Designing a minibinder for a Corynebacterium methyltransferase

The target is a putative methylated-DNA--[protein]-cysteine S-methyltransferase from Corynebacterium.

Target sequence: MSEPAEPSEVAQRVLYIAGLIPPGNVSTYGEVGKAADATARQVGSIMRLWGSRISWWRVIKADGSSHDFDRAKSHWEDEGIQLRGMKVRMDLCGLDHRDLRDIVKHMPPAAAESVNLAAGCKLGGYERHRSTDLG

Starting binder: MKKKKKKESKEILELFPEIFKLLNKIEEELRELLDKSDSSFESKYIEMLLEKANETRQELISEYIKFKKEEEAEEE

Folding the sequences together gives this model.
């Protein structure tokens, strides 16, 4: 298996927004999409490809279900996320795109690189030309 | 009592943007150190500090949201 390619700009936006969802809260593919200027389908595809780099269990379907309930359940329990059956209590912990945008206003662009580090993946040979004359 | 609590809640809520700004500055400095690092050991240590900073950020965002949601509920 070769190293994964760099995420596209759309994927970077989606992963950035999804990565800002704090422990104890969730959002949906659609609401993340609204905040990231992407469709719910794009968010789903991006999360499938890159979601393991971030807290993927915090991005769920609109009805409160996860594509992988068994693996998400332990994460939800660790974070105190309440369930009704196999679905998250969206009324208690769901964040919409306005909540996500509010969080983003406090996070300057440098946080995009934090998303990559939060996933525990550092792409070799990534940009070194910014290191000069800062002061 | 109610007026005093609302004033204190507003003051606390206004601190979060400043705390995020400081955290962003710390992360920026850690990234600059990482970029200058020639040592695998040093780089891994700096990456660990960045992970700690990210964990702190997540906790702060969680507290920010809780605080805002509680403030909104009390206004009803």
């Amino acid at each position: 298996m070769s190293e994964p390619a760099e995420p596209s700009e759309v994927a970077q936006r989606v992963l950035y927004i999804a990565g800002l969802i704090p422990p104890g809260n969730v959002s949906t593919y659609g609401e993340v999409g609204k905040a990231a200027d992407a469709t719910a389908r794009q968010v789903g595809s991006i999360m499938r490809l890159w979601g393991s780099r971030i807290s993927w269990w915090r991005v769920i379907k609109a009805d409160g279900s996860s594509h992988d309930f068994d693996r998400a359940k332990s994460h939800w329990e660790d974070e105190g996320i309440q369930l009704r059956g196999m679905k998250v209590r969206m009324d208690l912990c769901g964040l919409d795109h306005r909540d996500l945008r509010d969080i983003v206003k406090h996070m300057p662009p440098a946080a995009a690189e934090s998303v990559n580090l939060a996933a525990g993946c550092k792409l070799g040979g990534y940009e070194r030309h910014r290191s000069t004359d800062l002061g | 009592m109610k007026k005093k609590k609302k004033k204190e809640s507003k003051e606390i809520l206004e601190l979060f943007p400043e705390i995020f700004k400081l955290l962003n500055k710390i992360e920026e400095e850690l990234r600059e150190l990482l970029d200058k690092s020639d040592s695998s050991f040093e780089s891994k240590y700096i990456e660990m500090l960045l992970e700690k900073a990210n964990e702190t950020r997540q906790e702060l965002i969680s507290e920010y949201i809780k605080f805002k949601k509680e403030e909104e509920a009390e206004e009803e």

All structures and binding effects here are predictions from modelled interfaces, not measurements.

1. The first design carries the binder replacement P17Y, and the result is a predicted gain in binding. Proline and tyrosine both rest against target H106 from the binder's first helix, but tyrosine offers an aromatic face and suits a helix better, either of which may help. The binder shifts, and its Q58 leaves target P23. This design becomes the template, the best so far and the basis for further replacements.

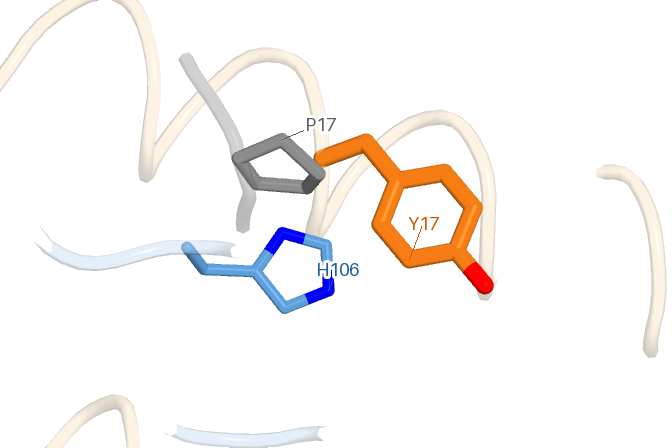
P17Y beside target H106, with the old side chain gray, the new one orange and target residues blue. Only one of the repeated predictions is pictured each time, with dashes for its possible hydrogen bonds; the text follows the consensus of the predictions, so the two can differ.

2. R31Y is expected to come out behind the template. Binder R31 lies against target A110 and hydrogen-bonds to S114, whereas tyrosine meets L117 in a shifted pose. The new hydrophobic contact apparently does not repay what the long, flexible arginine provides, and it is not kept.

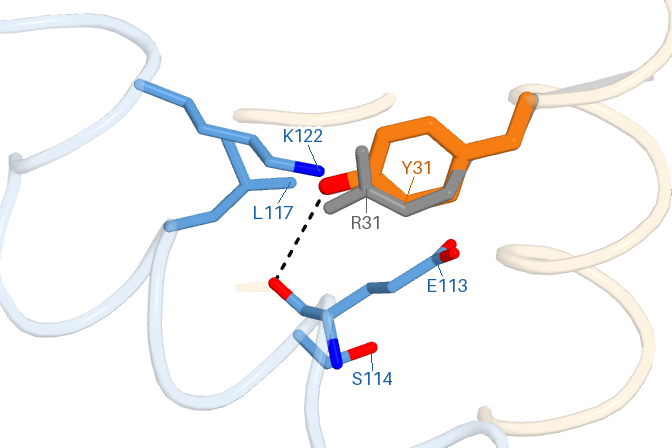
R31Y near target E113, S114, L117 and K122, with the old binder laid onto the new pose.

3. With S62Q, the predicted hold on the target is much looser. Binder S62, in the second helix, only grazes target P22 and P23, and with glutamine no reliable pose emerges. There may be little room for a longer side chain against this proline loop. The template stands.

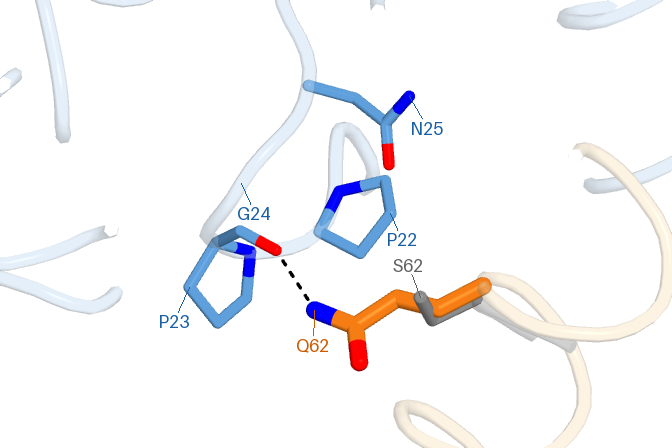
S62Q beside target P22, P23, G24 and N25.

4. E27N, I65V and K68L together count as a heavy loss in predicted binding. In the template, binder E27 brushes target P108 and S114, I65 sits against I103, and K68 forms a salt bridge with D102. Leucine cannot pair with that charge, but the design has no dependable pose and no replacement can be singled out. All are dropped.

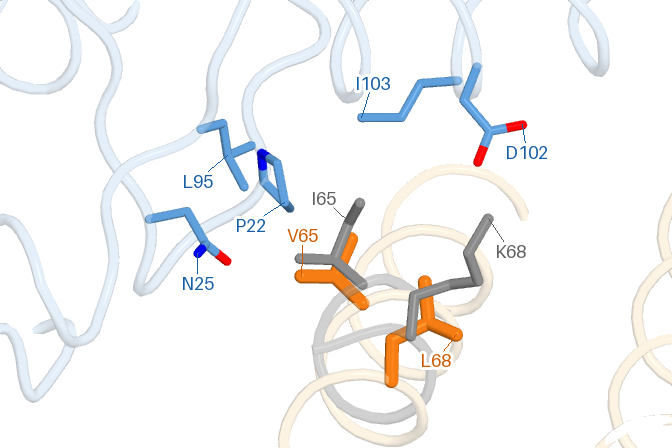
I65V and K68L near target P22, L95, D102 and I103, with the variant laid onto the earlier pose.

5. For I61L, the computed result is parity with the template. Both isomers contact target P22 and I103, although the pose moves and binder R31 loses its hydrogen bond to target S114. This greasy patch seems to accept either shape. I61 stays.

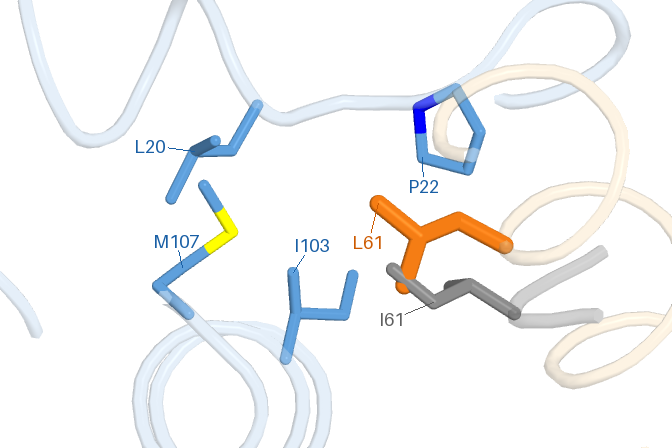
I61L among target L20, P22, I103 and M107.

6. A53V, S62A and K69R together should bind better than the template, by prediction. Binder position 53 makes no lasting contact with either side chain, and A62 stays small, skimming target P22, P23 and N25. R69 retains the lysine's salt bridge to target D99 and adds a hydrogen bond to the G94 backbone. The pose also shifts, bringing binder F20 onto target P108. The credit cannot be divided, and all three enter the template.

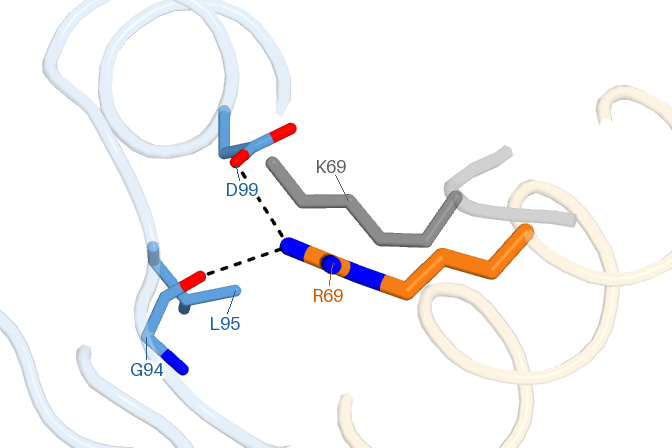
K69R beside target G94, L95 and D99.

7. E47K loosens the modelled hold on the target. Binder E47 has no stable partner there, and lysine scarcely reaches target L123. The contacts do not explain this loss, and glutamate is retained.

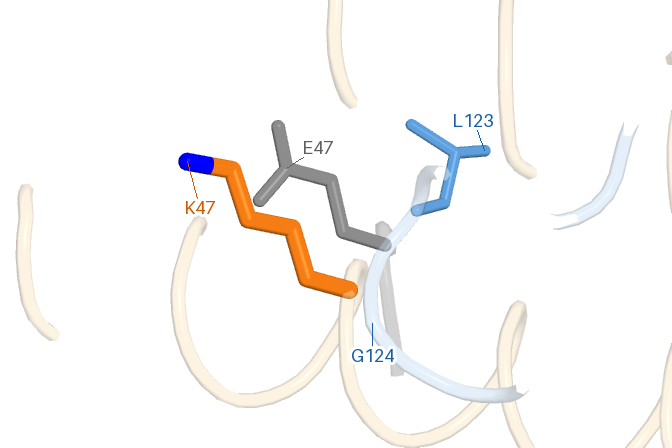
E47K near target L123 and G124.

8. Y17A, E51R and N54Y together rate as neutral for predicted binding. Binder A17 gives up target H106, while R51 settles on L117, which glutamate only grazed. Y54 trades the asparagine's hydrogen bond to the target L117 backbone for one to the G19 backbone, and covers S114 and V115 as well as L117. Binder K68 also loses its salt bridge. Gains and losses may cancel, and the template is unchanged.

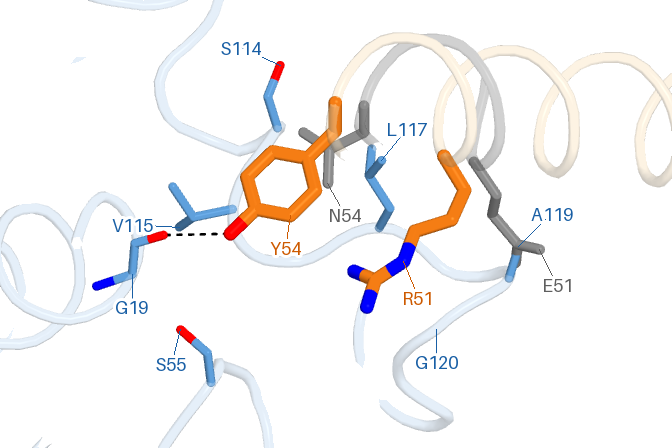
N54Y and E51R near target G19, S114, V115 and L117.

9. Next come N54F and Q58M, and the result is a predicted gain over the template. Binder F54 leaves target L117 and its backbone hydrogen bond to lie against S114 and V115. M58 nestles against target L20 and P23, where glutamine made only glancing contacts nearby. Nonpolar side chains plausibly suit this largely nonpolar surface, though neither is tested alone. Both are carried forward.

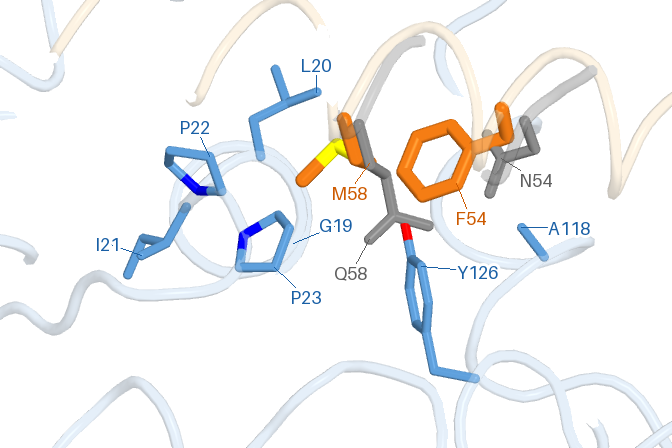
Q58M and N54F near target G19, L20, P22, P23 and Y126.

10. Y17W is predicted to fall behind the template. Tryptophan contacts target H106 just as tyrosine does, while binder F54 slips off target S114. The larger ring gains no new partner and may disturb how the binder sits. Y17 stays.

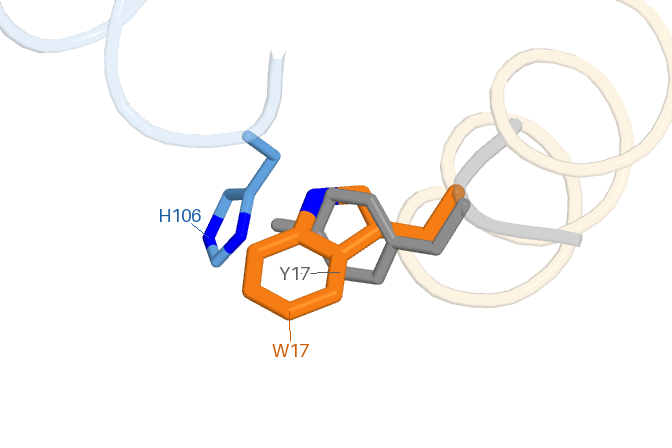
Y17W beside target H106.

11. With M58F, the computed grip is far looser. Phenylalanine still meets target L20 and P23, but the binder moves: its E27 and F54 lose target S114, and its R31 loses E113. New contacts from binder R57 do not make up for this. A rigid ring probably fits less well than flexible methionine, which is kept.

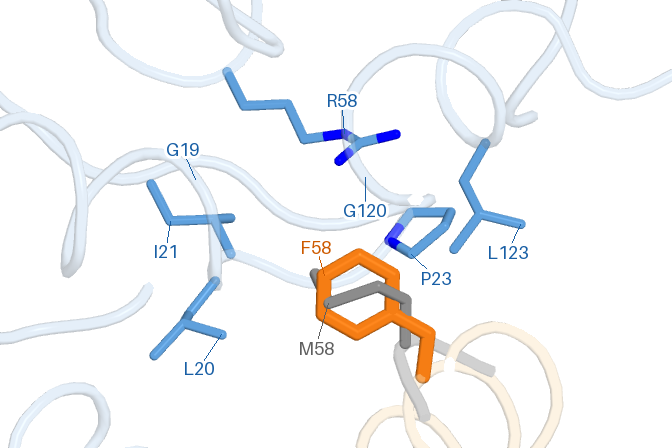
M58F among target G19, L20, P23, R58 and L123.

12. E27K with R57K counts as a large setback for predicted binding. In the template, binder E27 hydrogen-bonds to target S114 and the backbone of A110 and A111, while binder R57 bonds to the backbone of target M107 and P108. The new design finds no convincing pose. Lysine cannot accept hydrogen bonds as glutamate does, a possible cause that this pair does not isolate. The template stands.

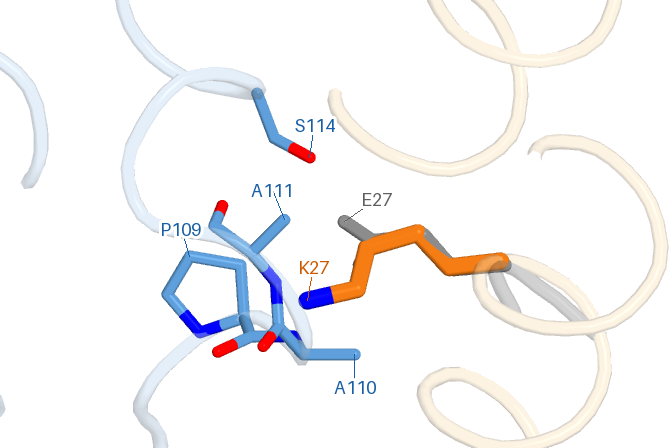
E27K near target P109, A110, A111 and S114, with the variant laid onto the earlier pose.

13. For E55K, I61S and Y64H, the result is a steep predicted loss. Binder position 55 stays clear of the target. S61 keeps target P22 but loses I103 and M107. H64 barely reaches target D102, whereas tyrosine hydrogen-bonds to it and also covers M107. Stripping nonpolar bulk from this patch is the likely cost, and none of the three is kept.

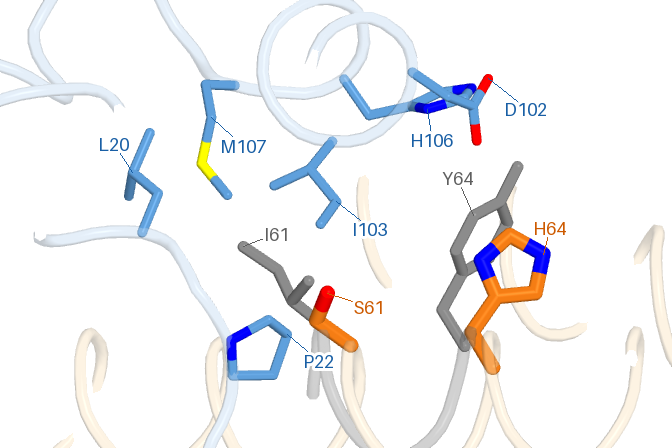
I61S and Y64H near target P22, D102, I103, H106 and M107.

14. R57K with I65V is expected to come out ahead of the template. Binder K57 exchanges the arginine's backbone hydrogen bonds for a salt bridge with target E113, and V65 contacts target P22 as well as I103. In the shifted pose, binder Y17 gains target M107 and F20 gains P108 and P109, though contacts to S114 are lost. Both replacements are adopted. Each appeared in a much poorer design (4 and 12), suggesting that those losses arose from their companions or their context.

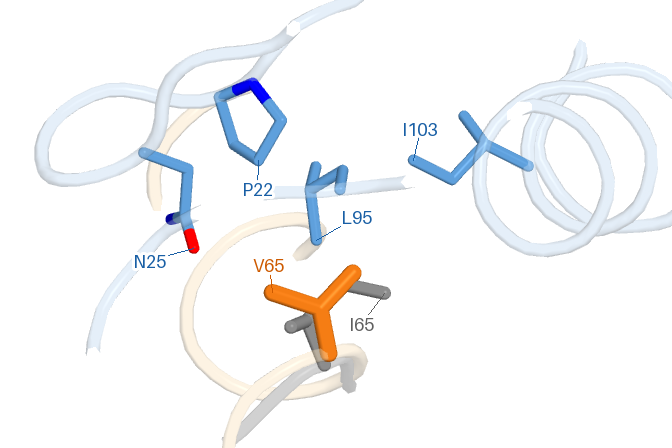
I65V among target P22, N25, L95 and I103.

15. F20A, E55H and Y64F make the predicted hold much looser, with no trustworthy pose. Alanine removes the binder ring lying across target M107, P108 and P109, and F64 lacks the hydroxyl that bonds to target D102. Binder E55 has no regular contact to lose, so the aromatic replacements are the likelier causes. The template is retained.

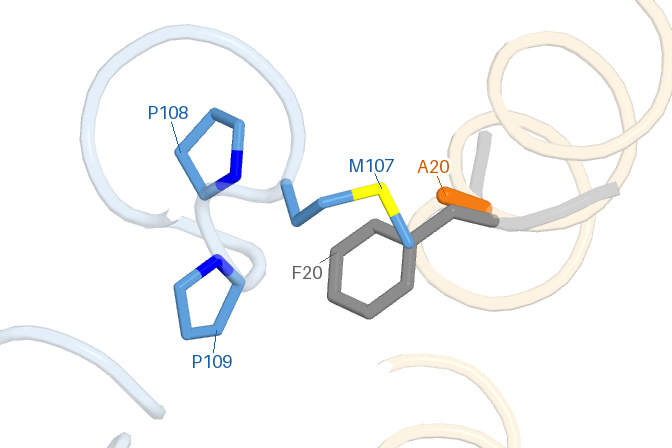
F20A beside target M107, P108 and P109, with the variant laid onto the earlier pose.

16. L22A, R31K and E47K together rate as a loss for predicted binding. Binder position 22 makes no steady contact either way. R31 rests on target A112 and Y126 and hydrogen-bonds to Y126, which K31 and K47 merely brush. Losing the arginine may matter, but E47K is also unfavorable alone in design 7. None is kept.

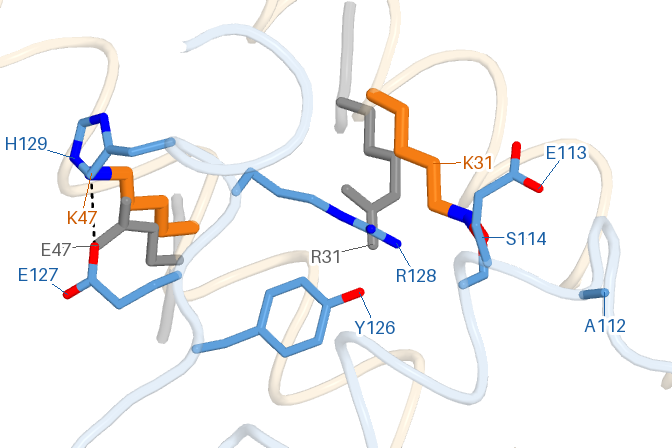
R31K and E47K near target A112, E113, Y126 and R128.

The best design overall is number 14, which carries P17Y, A53V, N54F, R57K, Q58M, S62A, I65V and K69R. Its interface is modelled with confidence, and it is predicted to bind far better than the start.

Final binder: MKKKKKKESKEILELFYEIFKLLNKIEEELRELLDKSDSSFESKYIEMLLEKVFETKMELIAEYVKFKREEEAEEE

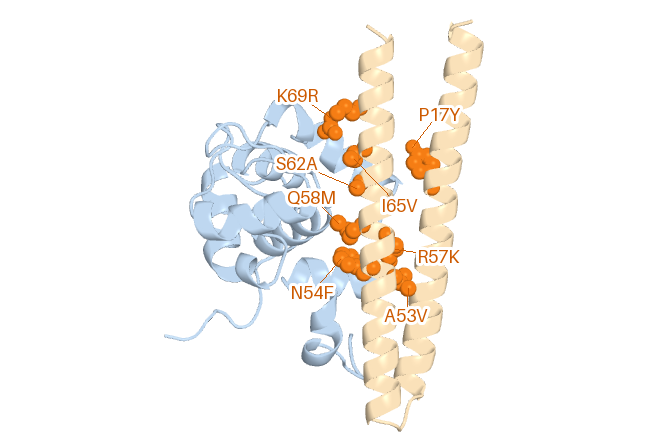
The final complex, with the target pale blue, the binder pale orange and side chains that differ from the start as orange spheres.

The predictions favor a nonpolar core on the binder's second helix, facing target L20, P22, P23, I103 and M107: flexible methionine at 58, isoleucine or leucine at 61, a small residue at 62, and valine at 65. They also favor aromatic side chains around it, with binder Y17 and F20 on the target's H106 to P109 stretch, F54 on E113 and L117, and Y64 on D102 and M107. At the polar rim, binder K57 and K68 pair with target E113 and D102, R31 bonds to Y126, and N24 and R69 bond to the target backbone. Many of these preferences rest on grouped replacements or modelled contacts alone.

The clearest things to avoid, by prediction, are binder W17, Y31, K47, F58 and Q62. Combinations that replace E27, shrink F20, make position 61 polar, or remove the hydroxyl of Y64 or the charge of K68 are also disfavored.